# Case study: an antibody Fv against an FeS cluster biogenesis domain-containing protein from Bacillaceae

Target sequence: MKLEISQEAAQWYKEELELQANQSLRLFVRYGGVGGLQPGFSLAVKPEQPKEPLTQTSKEEITFYIEEEDSWYFDGHDLTVKYDASLDEPSFDYNETA

Starting Fv, with each chain numbered sequentially from its first residue: VH: EVQLVQSGGGLVKPGGSLRLSCAASGITISDYGMSWVRQAPGKGLEWVSVISVLGIKLYADSVKGRFTISRDNSKNTLYLQMNSLRAEDTAVYYCARVLLNETGTTSMDYWGQGTLVTVSS VL: DIQMTQSPSSLSASVGDRVTITCRASQSIENYLNWYQQKPGKAPKLLIYAASNLQSGVPSRFSGSGSETEFTLTISSLHPDDFATYYCQQTYNANSLTFGQGTKVEIK

Computed backbone of the complex, before any changes:
């Protein structure tokens, strides 16, 4: 499973959450929401230090990561986090792993 | 009228196994998440396991590797297979439906009557 | 895990009293907070979902408020049927759907 994030999305999170350089932002699974990869579940974000990261990437001096305990959610997909300029918010693109 | 009717509890020795059943009527359980929640005597509620609409199974750390949640859609029945039972597994076990509300959040809105599991020498 | 702490652990009240129970999450859970009522020997009953939404069939004297980390269940005027134990629950972490330790409401 690969995690990618655009510079624009990373900058949005950094500003919106007032993140400091070298902080970590976890993408994690909540039981609820709409538009997620698995019906009834969705991704959310929170500042948190990694424990057992499945995958991570750094952008804008922030580490973005997914924990091993959330691997079940992605079920053979990679995640690309992009910025949606029309909605002024990040978006999550799920793509089957080649 | 939605009903969740539980069965399969009882007395079992440490290291033993037991299968709990939760038979549903008034709903089709394959359309919803379903959960097991337990309550030790005199204690609070403790989440045990959930099975999602698509069959994703999640477990509390205290039961991982020992308990298995499953369902038989043809019998409209939820199961909890409990292996390698310990004294601390002694509790009343409830099944519950997990509903995705219009708010986008989840809740447990229908519950079975509970069944007692006692793990004792 | 997200720790859910209820306050008080127990209280004594009279019929007609206003009762307030609080639930604190160890981190933000947005509005992913449910309240349940449980009487001795009975299954829990859902009262409030999404922090403030009253479940169908629940009397309007029950209400919920709060978001993020601090939540309150209020019974505006206590009835004899309301002597029970109350639990909050978060569903924000899909891997652990934790409950608070409970608040017992007893007759004074």
């Amino acid at each position: 499973m690969k995690l990618e994030i655009s510079q624009e999305a990373a900058q949005w999170y950094k500003e919106e959450l007032e993140l400091q350089a070298n902080q970590s932002l976890r993408l994690f699974v909540r039981y609820g929401g709409v538009g997620g990869l698995q019906p009834g579940f969705s991704l959310a974000v929170k500042p948190e230090q990694p424990k057992e990261p499945l995958t991570q990437t750094s952008k804008e001096e922030i580490t973005f990561y997914i924990e091993e305990e959330d691997s079940w959610y992605f079920d053979g997909h990679d995640l690309t986090v992009k910025y949606d300029a029309s909605l002024d918010e990040p978006s999550f693109d799920y793509n089957e792993t080649a | 009228e939605v009903q969740l009717v539980q069965s399969g509890g009882g007395l079992v020795k440490p290291g033993g196994s037991l299968r709990l059943s939760c038979a549903a009527s008034g709903i089709t359980i394959s359309d919803y998440g379903m959960s097991w929640v337990r309550q030790a005597p005199g204690k609070g509620l403790e989440w045990v396991s959930v099975i999602s609409v698509l069959g994703i199974k999640l477990y509390a750390d205290s039961v991982k590797g020992r308990f298995t949640i499953s369902r038989d859609n043809s019998k409209n029945t939820l199961y909890l297979q409990m292996n390698s039972l310990r004294a601390e597994d002694t509790a009343v076990y409830y099944c519950a439906r997990v509903l995705l509300n219009e708010t986008g959040t989840t809740s447990m809105d229908y519950w079975g009557q509970g069944t007692l599991v006692t793990v004792s020498s | 895990d997200i720790q859910m702490t209820q306050s008080p652990s127990s209280l004594s009240a009279s019929v007609g009293d206003r009762v307030t129970i609080t639930c604190r999450a160890s981190q933000s859970i947005e509005n992913y907070l449910n309240w349940y009522q449980q009487k001795p020997g009975k299954a829990p009953k859902l009262l409030i979902y999404a922090a403030s939404n009253l479940q169908s069939g629940v009397p309007s004297r029950f209400s919920g408020s709060g978001s993020e980390t601090e939540f309150t269940l209020t019974i505006s005027s206590l009835h004899p049927d309301d002597f029970a134990t109350y639990y909050c629950q978060q569903t924000y972490n899909a891997n652990s759907l934790t409950f608070g330790q409970g608040t017992k409401v007893e007759i004074k």

Structures and binding changes alike were computed by a structure prediction model and not measured in the laboratory.

1. H:V98→F/H:G104→L/L:E30→Q was likely, relative to the parent (here the starting Fv), strongly detrimental to binding the target. In the parent, H:V98 and H:G104 lay in CDR-H3, where V98 packed against target Y31 and the backbone of G104 hydrogen-bonded to the backbone of target G33. L:E30, in CDR-L1, formed a salt bridge with target R30. The variant gave no reliable placement, so its new contacts cannot be read. Glutamine has no charge with which to answer the arginine, which may have contributed, but the three replacements cannot be separated. The parent was kept.

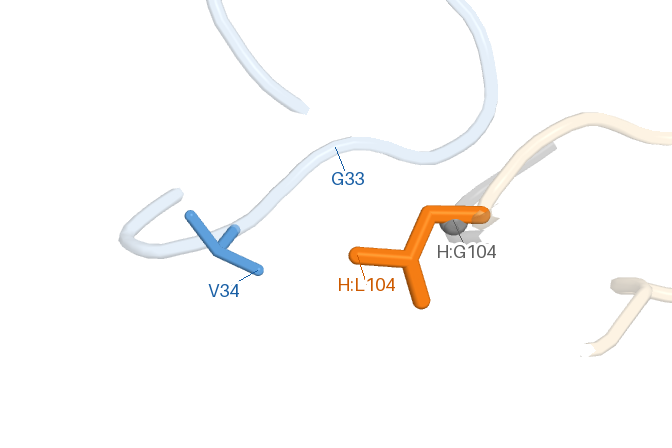
H:G104→L near target G33 and V34, with the old side chain in gray, the new one in orange and the target's residues in blue. Dashes in these pictures mark polar contacts in a single prediction; the text counts only contacts that most of the models share.

2. Against the target, H:T106→S/L:Y32→W was predicted to make for a better binder. In CDR-H3, the side chain of H:T106 hydrogen-bonded to the backbone of target Y31 and packed against that residue; serine did both as well. In CDR-L1, L:Y32 had hydrogen-bonded to target R30 while covering R30, Y31 and G32. Tryptophan gave up the hydrogen bond but still covered all three. Its larger aromatic surface may have more than repaid the loss, though the pair was tested only together. Both replacements were carried into the new parent.

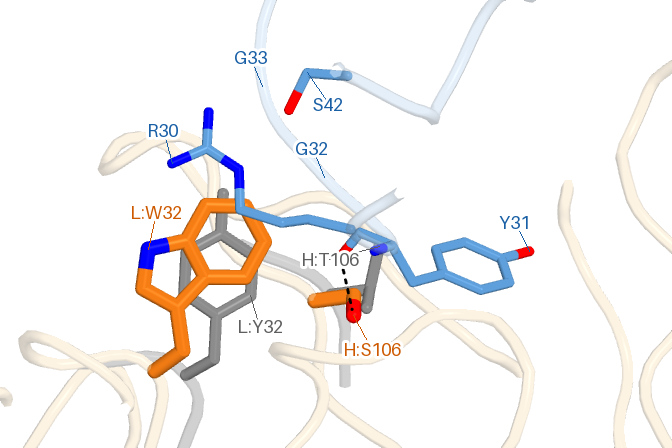
L:Y32→W and H:T106→S beside target R30, Y31, G32, G33 and S42.

3. When H:T28→S/H:K57→L/H:L99→Y was introduced into the parent, binding to the target was predicted to improve. The three positions lie in CDR-H1, CDR-H2 and CDR-H3 respectively, and none made a steady contact with the target before or after. The recorded change was at a neighbor, H:I56, which gained packing against target F41 and lost it against target Q38. That exchanged a polar partner for an aromatic one, which suits isoleucine, but how the replacements brought it about is not evident from the contacts. All three joined the parent.

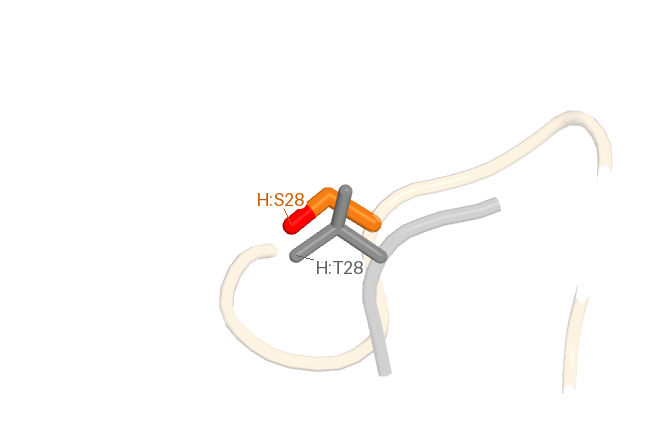
H:T28→S, with no target residue close enough to be drawn.

4. H:S106→T/L:W32→Y was likely, relative to the parent, detrimental to binding the target. This variant restored the starting residues at both positions. H:T106 kept the side-chain hydrogen bond to the backbone of target Y31 and the packing against it. L:Y32 still lay against target R30 and G32 but no longer against Y31, and its hydrogen bond to R30 did not return. Elsewhere, H:I56 lost target F41 and H:L100 lost target Y31. The smaller aromatic ring at L:32 is a plausible cause, although the two replacements came together. The parent stood.

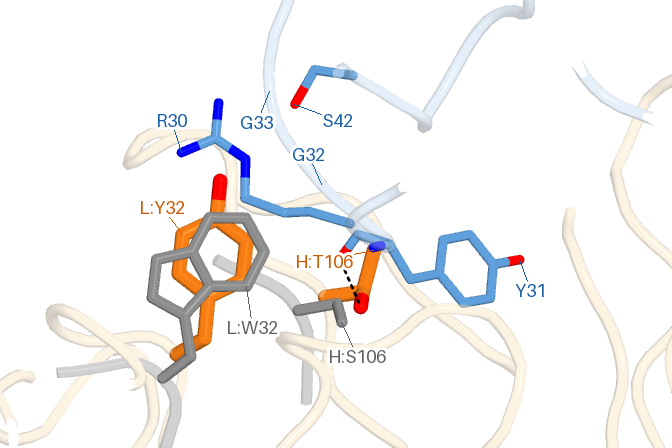
L:W32→Y and H:S106→T beside target R30, Y31, G32, G33 and S42.

5. Against the target, H:I56→M was predicted to make for a worse binder. Isoleucine at this CDR-H2 position packed against two aromatic residues, target F41 and W72; methionine kept only W72. Both side chains are hydrophobic, so the decline probably reflected shape and fit more than polarity. The parent retained isoleucine.

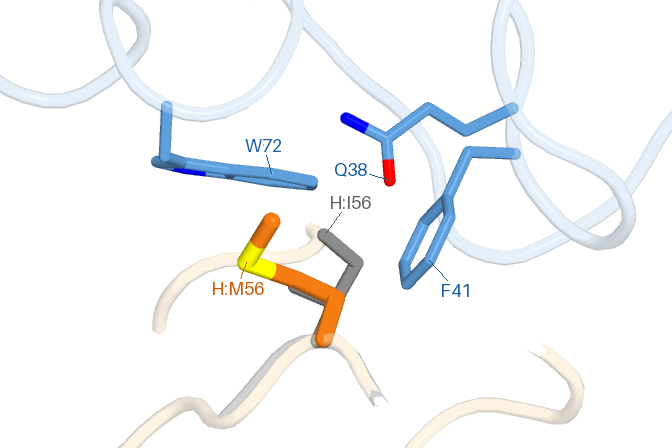
H:I56→M beside target Q38, F41 and W72.

6. When H:L58→V/H:L100→G/H:G104→R was introduced into the parent, binding to the target was predicted to decline sharply. H:L58, in CDR-H2, had packed against target F41 and W72. In CDR-H3, H:L100 had packed against target Y31, and H:G104 had paired backbone to backbone with target G33. The model could not settle the variant's pose, leaving the fate of these contacts unknown. A large, charged arginine in place of glycine may have been hard to accommodate, but the blame cannot be divided among the three. None was adopted.

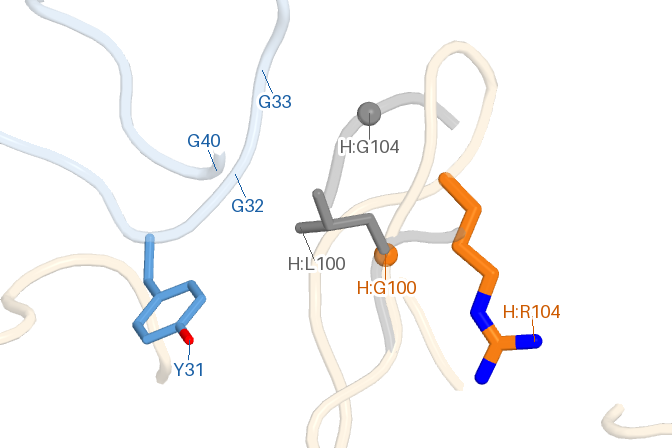
H:L100→G and H:G104→R, laid onto the earlier design's pose, near target Y31, G32, G33 and G40.

7. L:T91→A was likely, relative to the parent, strongly detrimental to binding the target. This CDR-L3 residue met the target through its backbone, which hydrogen-bonded to the backbone of target Y31, and alanine preserved that bond. The one recorded loss was elsewhere: H:L100 no longer packed against Y31. Alanine lacks threonine's hydroxyl, but the contacts do not show why its absence should cost so much. The parent kept threonine.

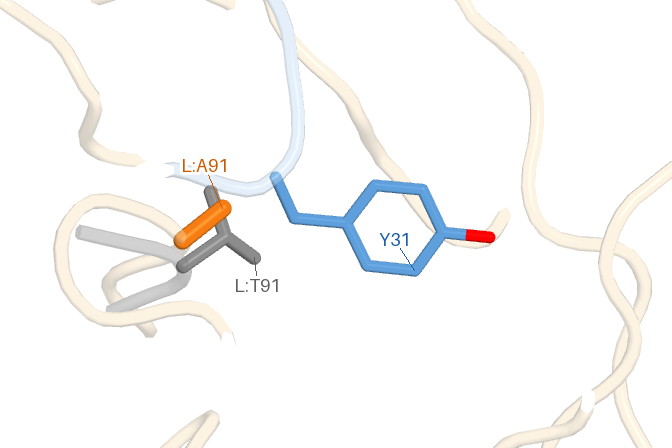
L:T91→A beside target Y31.

8. Against the target, H:L58→A/L:L97→N was predicted to make for a much worse binder. H:L58, in CDR-H2, had packed against target F41 and W72, and L:L97, in CDR-L3, against target Y31. No dependable pose emerged for the variant. Both replacements reduced hydrophobic surface facing aromatic residues, one by shortening the side chain and the other by making it polar, which is a reasonable explanation for the decline. Their separate shares remain unknown, and the parent was unchanged.

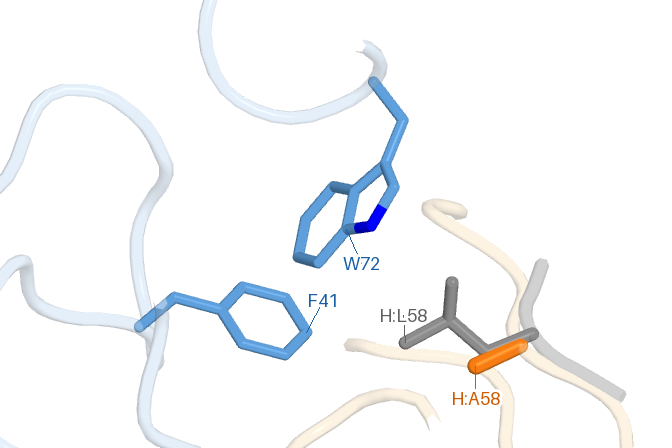
H:L58→A, laid onto the earlier design's pose, near target F41 and W72.

9. When H:L57→K/H:S106→T/L:W32→Y was introduced into the parent, binding to the target was predicted to decline sharply. H:57, in CDR-H2, touched nothing on the target with either residue. H:T106 preserved both of serine's contacts with target Y31. L:Y32 hydrogen-bonded to target R30 and packed against R30 and G32, but lost Y31. H:I56 exchanged target F41 for Q38, and H:L100 lost Y31. The variant in paragraph 4, which had the same parent and lacked only the lysine, showed a smaller decline. Lysine therefore appeared to add harm in this setting, for reasons the contacts do not reveal. The parent stayed in place.

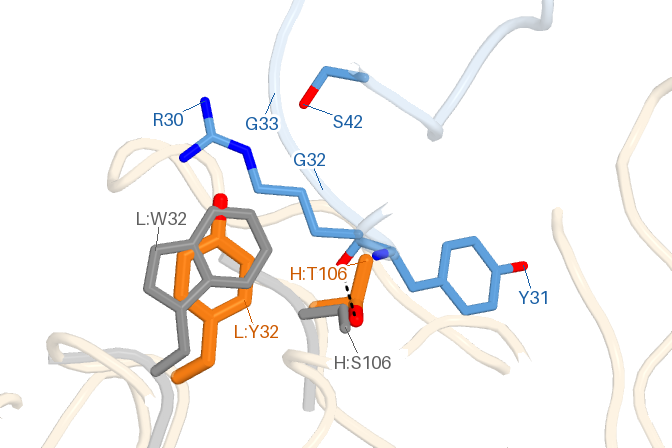
L:W32→Y and H:S106→T beside target R30, Y31, G32, G33 and S42.

10. L:N93→G was likely, relative to the parent, strongly detrimental to binding the target. Asparagine at this CDR-L3 position only grazed target V29 and E69; glycine grazed V29 alone. Meanwhile H:I56, on the other chain, lost its packing against target F41. Glycine removed a polar side chain from beside the acidic E69, yet contacts this light seem too small to account for the whole decline. Asparagine was retained.

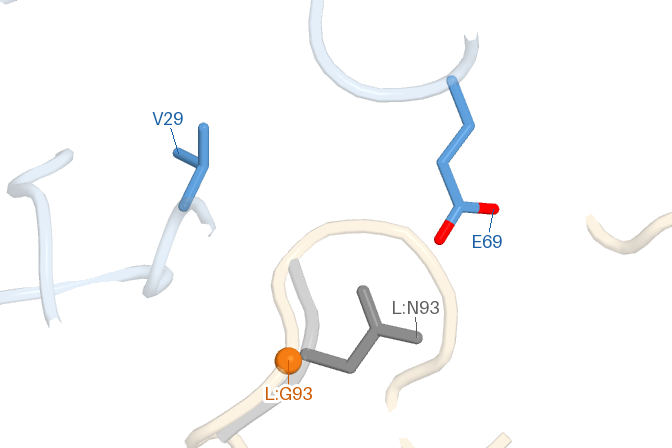
L:N93→G beside target V29 and E69.

11. Against the target, H:L100→N was predicted to make for a better binder. Leucine at this CDR-H3 position had packed against target Y31. Asparagine gave up that packing, and its side chain hydrogen-bonded to the backbone of target G33 instead. A polar side chain probably suits this glycine-rich stretch, which offers backbone groups but little side chain to pack against. The replacement was carried into the new parent.

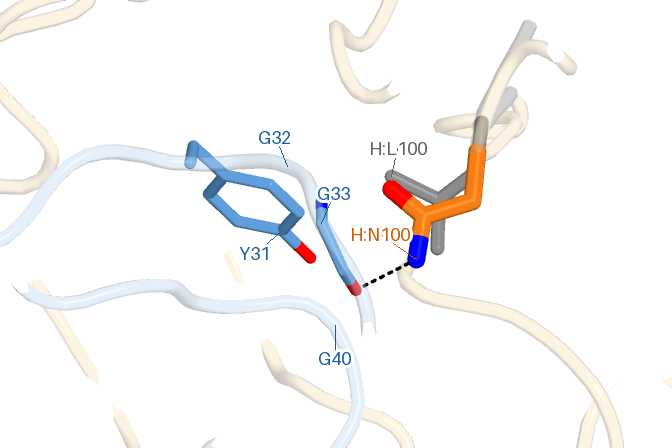
H:L100→N beside target Y31, G32, G33 and G40.

12. When L:S52→T was introduced into the parent, binding to the target was predicted to hold steady. The residue lies in CDR-L2, and neither serine nor threonine made a steady contact with the target. Adding a methyl group away from the interface would be expected to matter little. The parent kept serine.

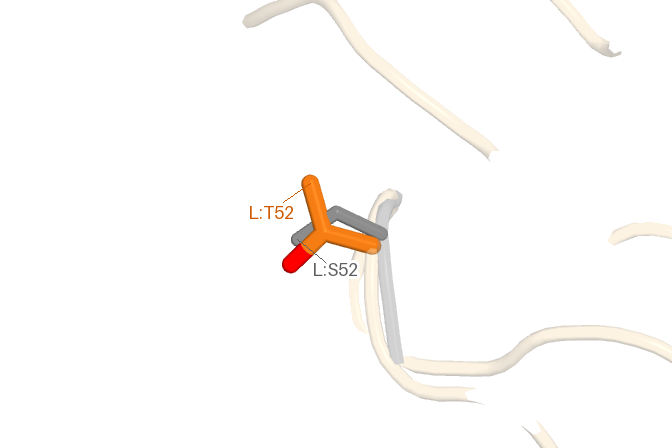
L:S52→T, with no target residue close enough to be drawn.

13. H:L54→G was likely, relative to the parent, beneficial for binding the target. Leucine at this CDR-H2 position had packed against target P39, which glycine merely grazed. Neighboring residues took up the contact: H:V53 now packed against P39, and the side chain of H:N100 added a hydrogen bond to the backbone of target G40 while keeping the one to G33. Removing a bulky side chain may have made room for these contacts. Glycine entered the new parent.

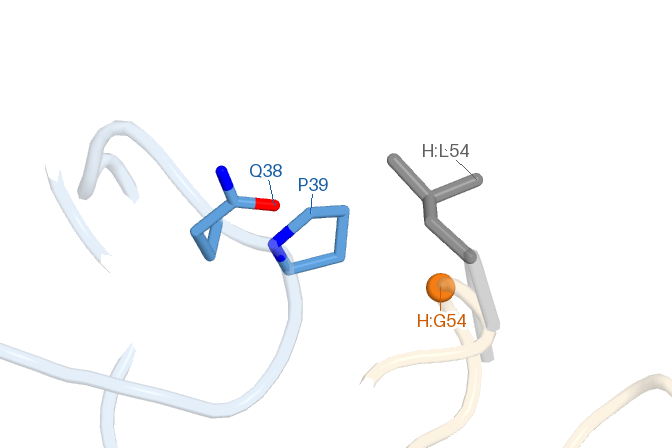
H:L54→G beside target Q38 and P39.

14. Against the target, H:N100→L/L:W32→Y was predicted to make for a worse binder. In CDR-H3, leucine packed against target G32 but lost asparagine's hydrogen bonds to the backbones of target G33 and G40, since its side chain can form none. In CDR-L1, tyrosine hydrogen-bonded to target R30 and packed against it, but gave up tryptophan's contacts with Y31 and G32. Both changes could have contributed, and the variant does not separate them. The parent was kept.

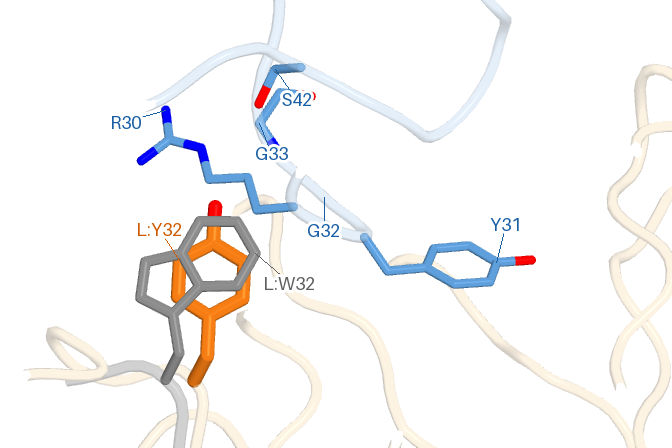
L:W32→Y beside target R30, Y31, G32, G33 and S42.

15. When H:T105→Y/H:S106→K/L:A94→L was introduced into the parent, binding to the target was predicted to decline sharply. In CDR-H3, H:T105 had grazed target Y31 and G32, while the side chain of H:S106 had hydrogen-bonded to the backbone of Y31 and packed against that residue. In CDR-L3, L:A94 had paired backbone to backbone with target V29 and packed among V29, R30, Y31, F41 and W72. The variant's pose was too uncertain to interpret. All three new side chains were larger, so crowding is a fair suspicion, though not one that can be assigned to a single position. None was retained.

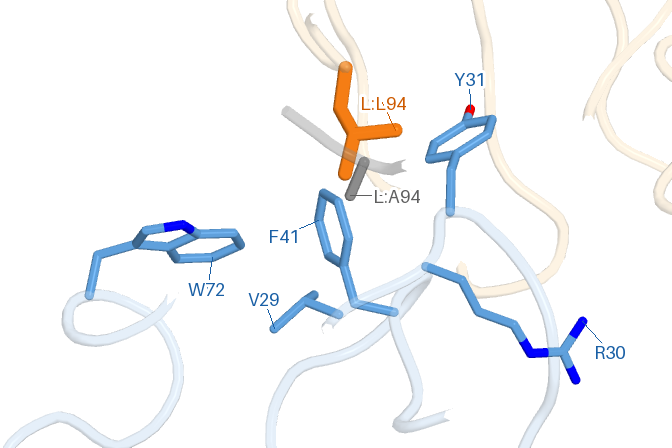
L:A94→L near target V29, R30, Y31, F41 and W72.

16. H:N100→Q was likely, relative to the parent, detrimental to binding the target. Glutamine's side chain still hydrogen-bonded to the backbone of target G33 and packed against G32, but the bond to the backbone of G40 was lost. The two residues carry the same amide group, so glutamine's extra length is the likelier cause. Asparagine stayed.

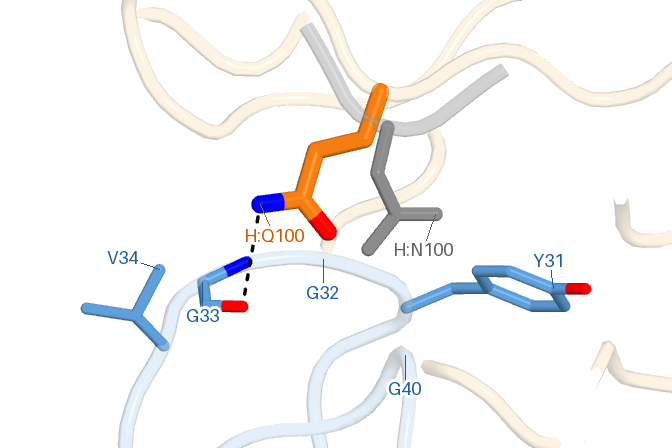
H:N100→Q beside target Y31, G32, G33, V34 and G40.

17. Against the target, H:V50→D was predicted to make for a much worse binder. Valine at this CDR-H2 position packed against target Y31. Aspartate also packed there and even gained a hydrogen bond to Y31, while H:N100 lost its bond to the backbone of target G40. A negative charge is probably costly where a small hydrophobic side chain had faced an aromatic ring, and the new hydrogen bond did not make up for it. The parent kept valine.

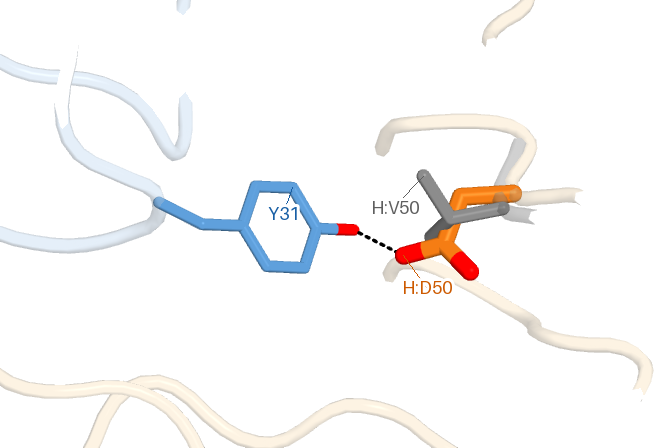
H:V50→D beside target Y31.

18. When H:I51→A was introduced into the parent, binding to the target was predicted to hold steady. Both residues, in CDR-H2, only grazed target Y31. With so little contact at stake, the loss of hydrophobic bulk would be expected to have little effect on the interface. Isoleucine was retained.

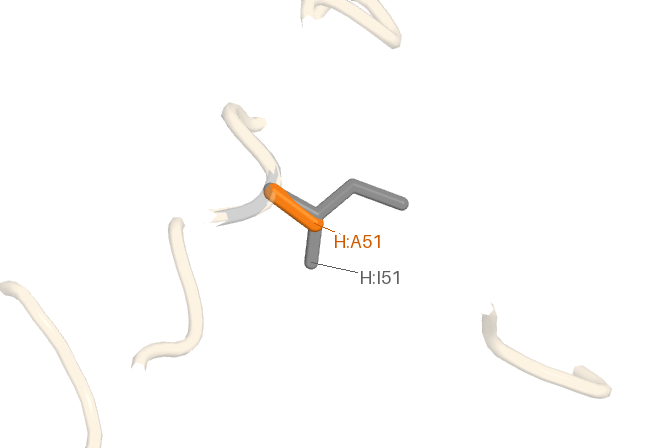
H:I51→A, with no target residue close enough to be drawn.

The overall best was therefore the parent established in paragraph 13, carrying H:T28→S/H:L54→G/H:K57→L/H:L99→Y/H:L100→N/H:T106→S/L:Y32→W. It was predicted to bind far better than the starting Fv.

Final Fv: VH: EVQLVQSGGGLVKPGGSLRLSCAASGISISDYGMSWVRQAPGKGLEWVSVISVGGILLYADSVKGRFTISRDNSKNTLYLQMNSLRAEDTAVYYCARVYNNETGTSSMDYWGQGTLVTVSS VL: DIQMTQSPSSLSASVGDRVTITCRASQSIENWLNWYQQKPGKAPKLLIYAASNLQSGVPSRFSGSGSETEFTLTISSLHPDDFATYYCQQTYNANSLTFGQGTKVEIK

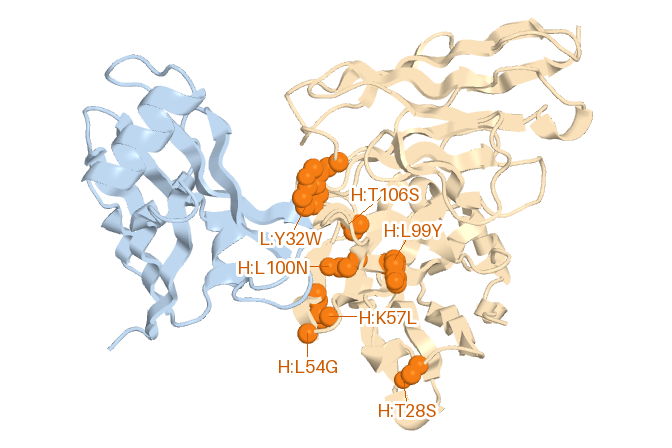
The whole final complex, with the target in pale blue, the binder in pale orange and the side chains that differ from the start as orange spheres.

## What this target wants from a binder

The predictions favor a binder built around target Y31, with hydrophobic contacts reaching F41 and W72 and polar ones serving the neighboring loops. On the heavy chain, position 50 calls for a small hydrophobic residue and not an acid, and position 56 for isoleucine over methionine. Leucine at 58 looks worth keeping, though its shorter substitutes were tried only alongside other changes.

At H:100, asparagine was favored: its side chain reached the backbones of G33 and G40, which glutamine managed only in part. Glycine at H:54 was preferred to leucine, leaving P39 to H:V53. Serine and threonine at H:106 made the same contacts with Y31, so the choice between them remains open.

On the light chain, tryptophan at 32 accompanied the better predictions, but always in combination with other edits. T91 and N93 are best left alone, since single replacements there were costly beyond what the contacts explain. A small residue at 94 and an acid at 30, facing R30 of the target, are sensible choices, although neither position was tested in isolation.

The predictions warn against bulk or charge in closely packed places, and against trimming hydrophobic side chains that face the aromatic residues. Contact alone is an incomplete guide: H:I51 and L:S52 tolerated change, whereas the gain from H:28, H:57 and H:99 came without any direct contact and remains unexplained.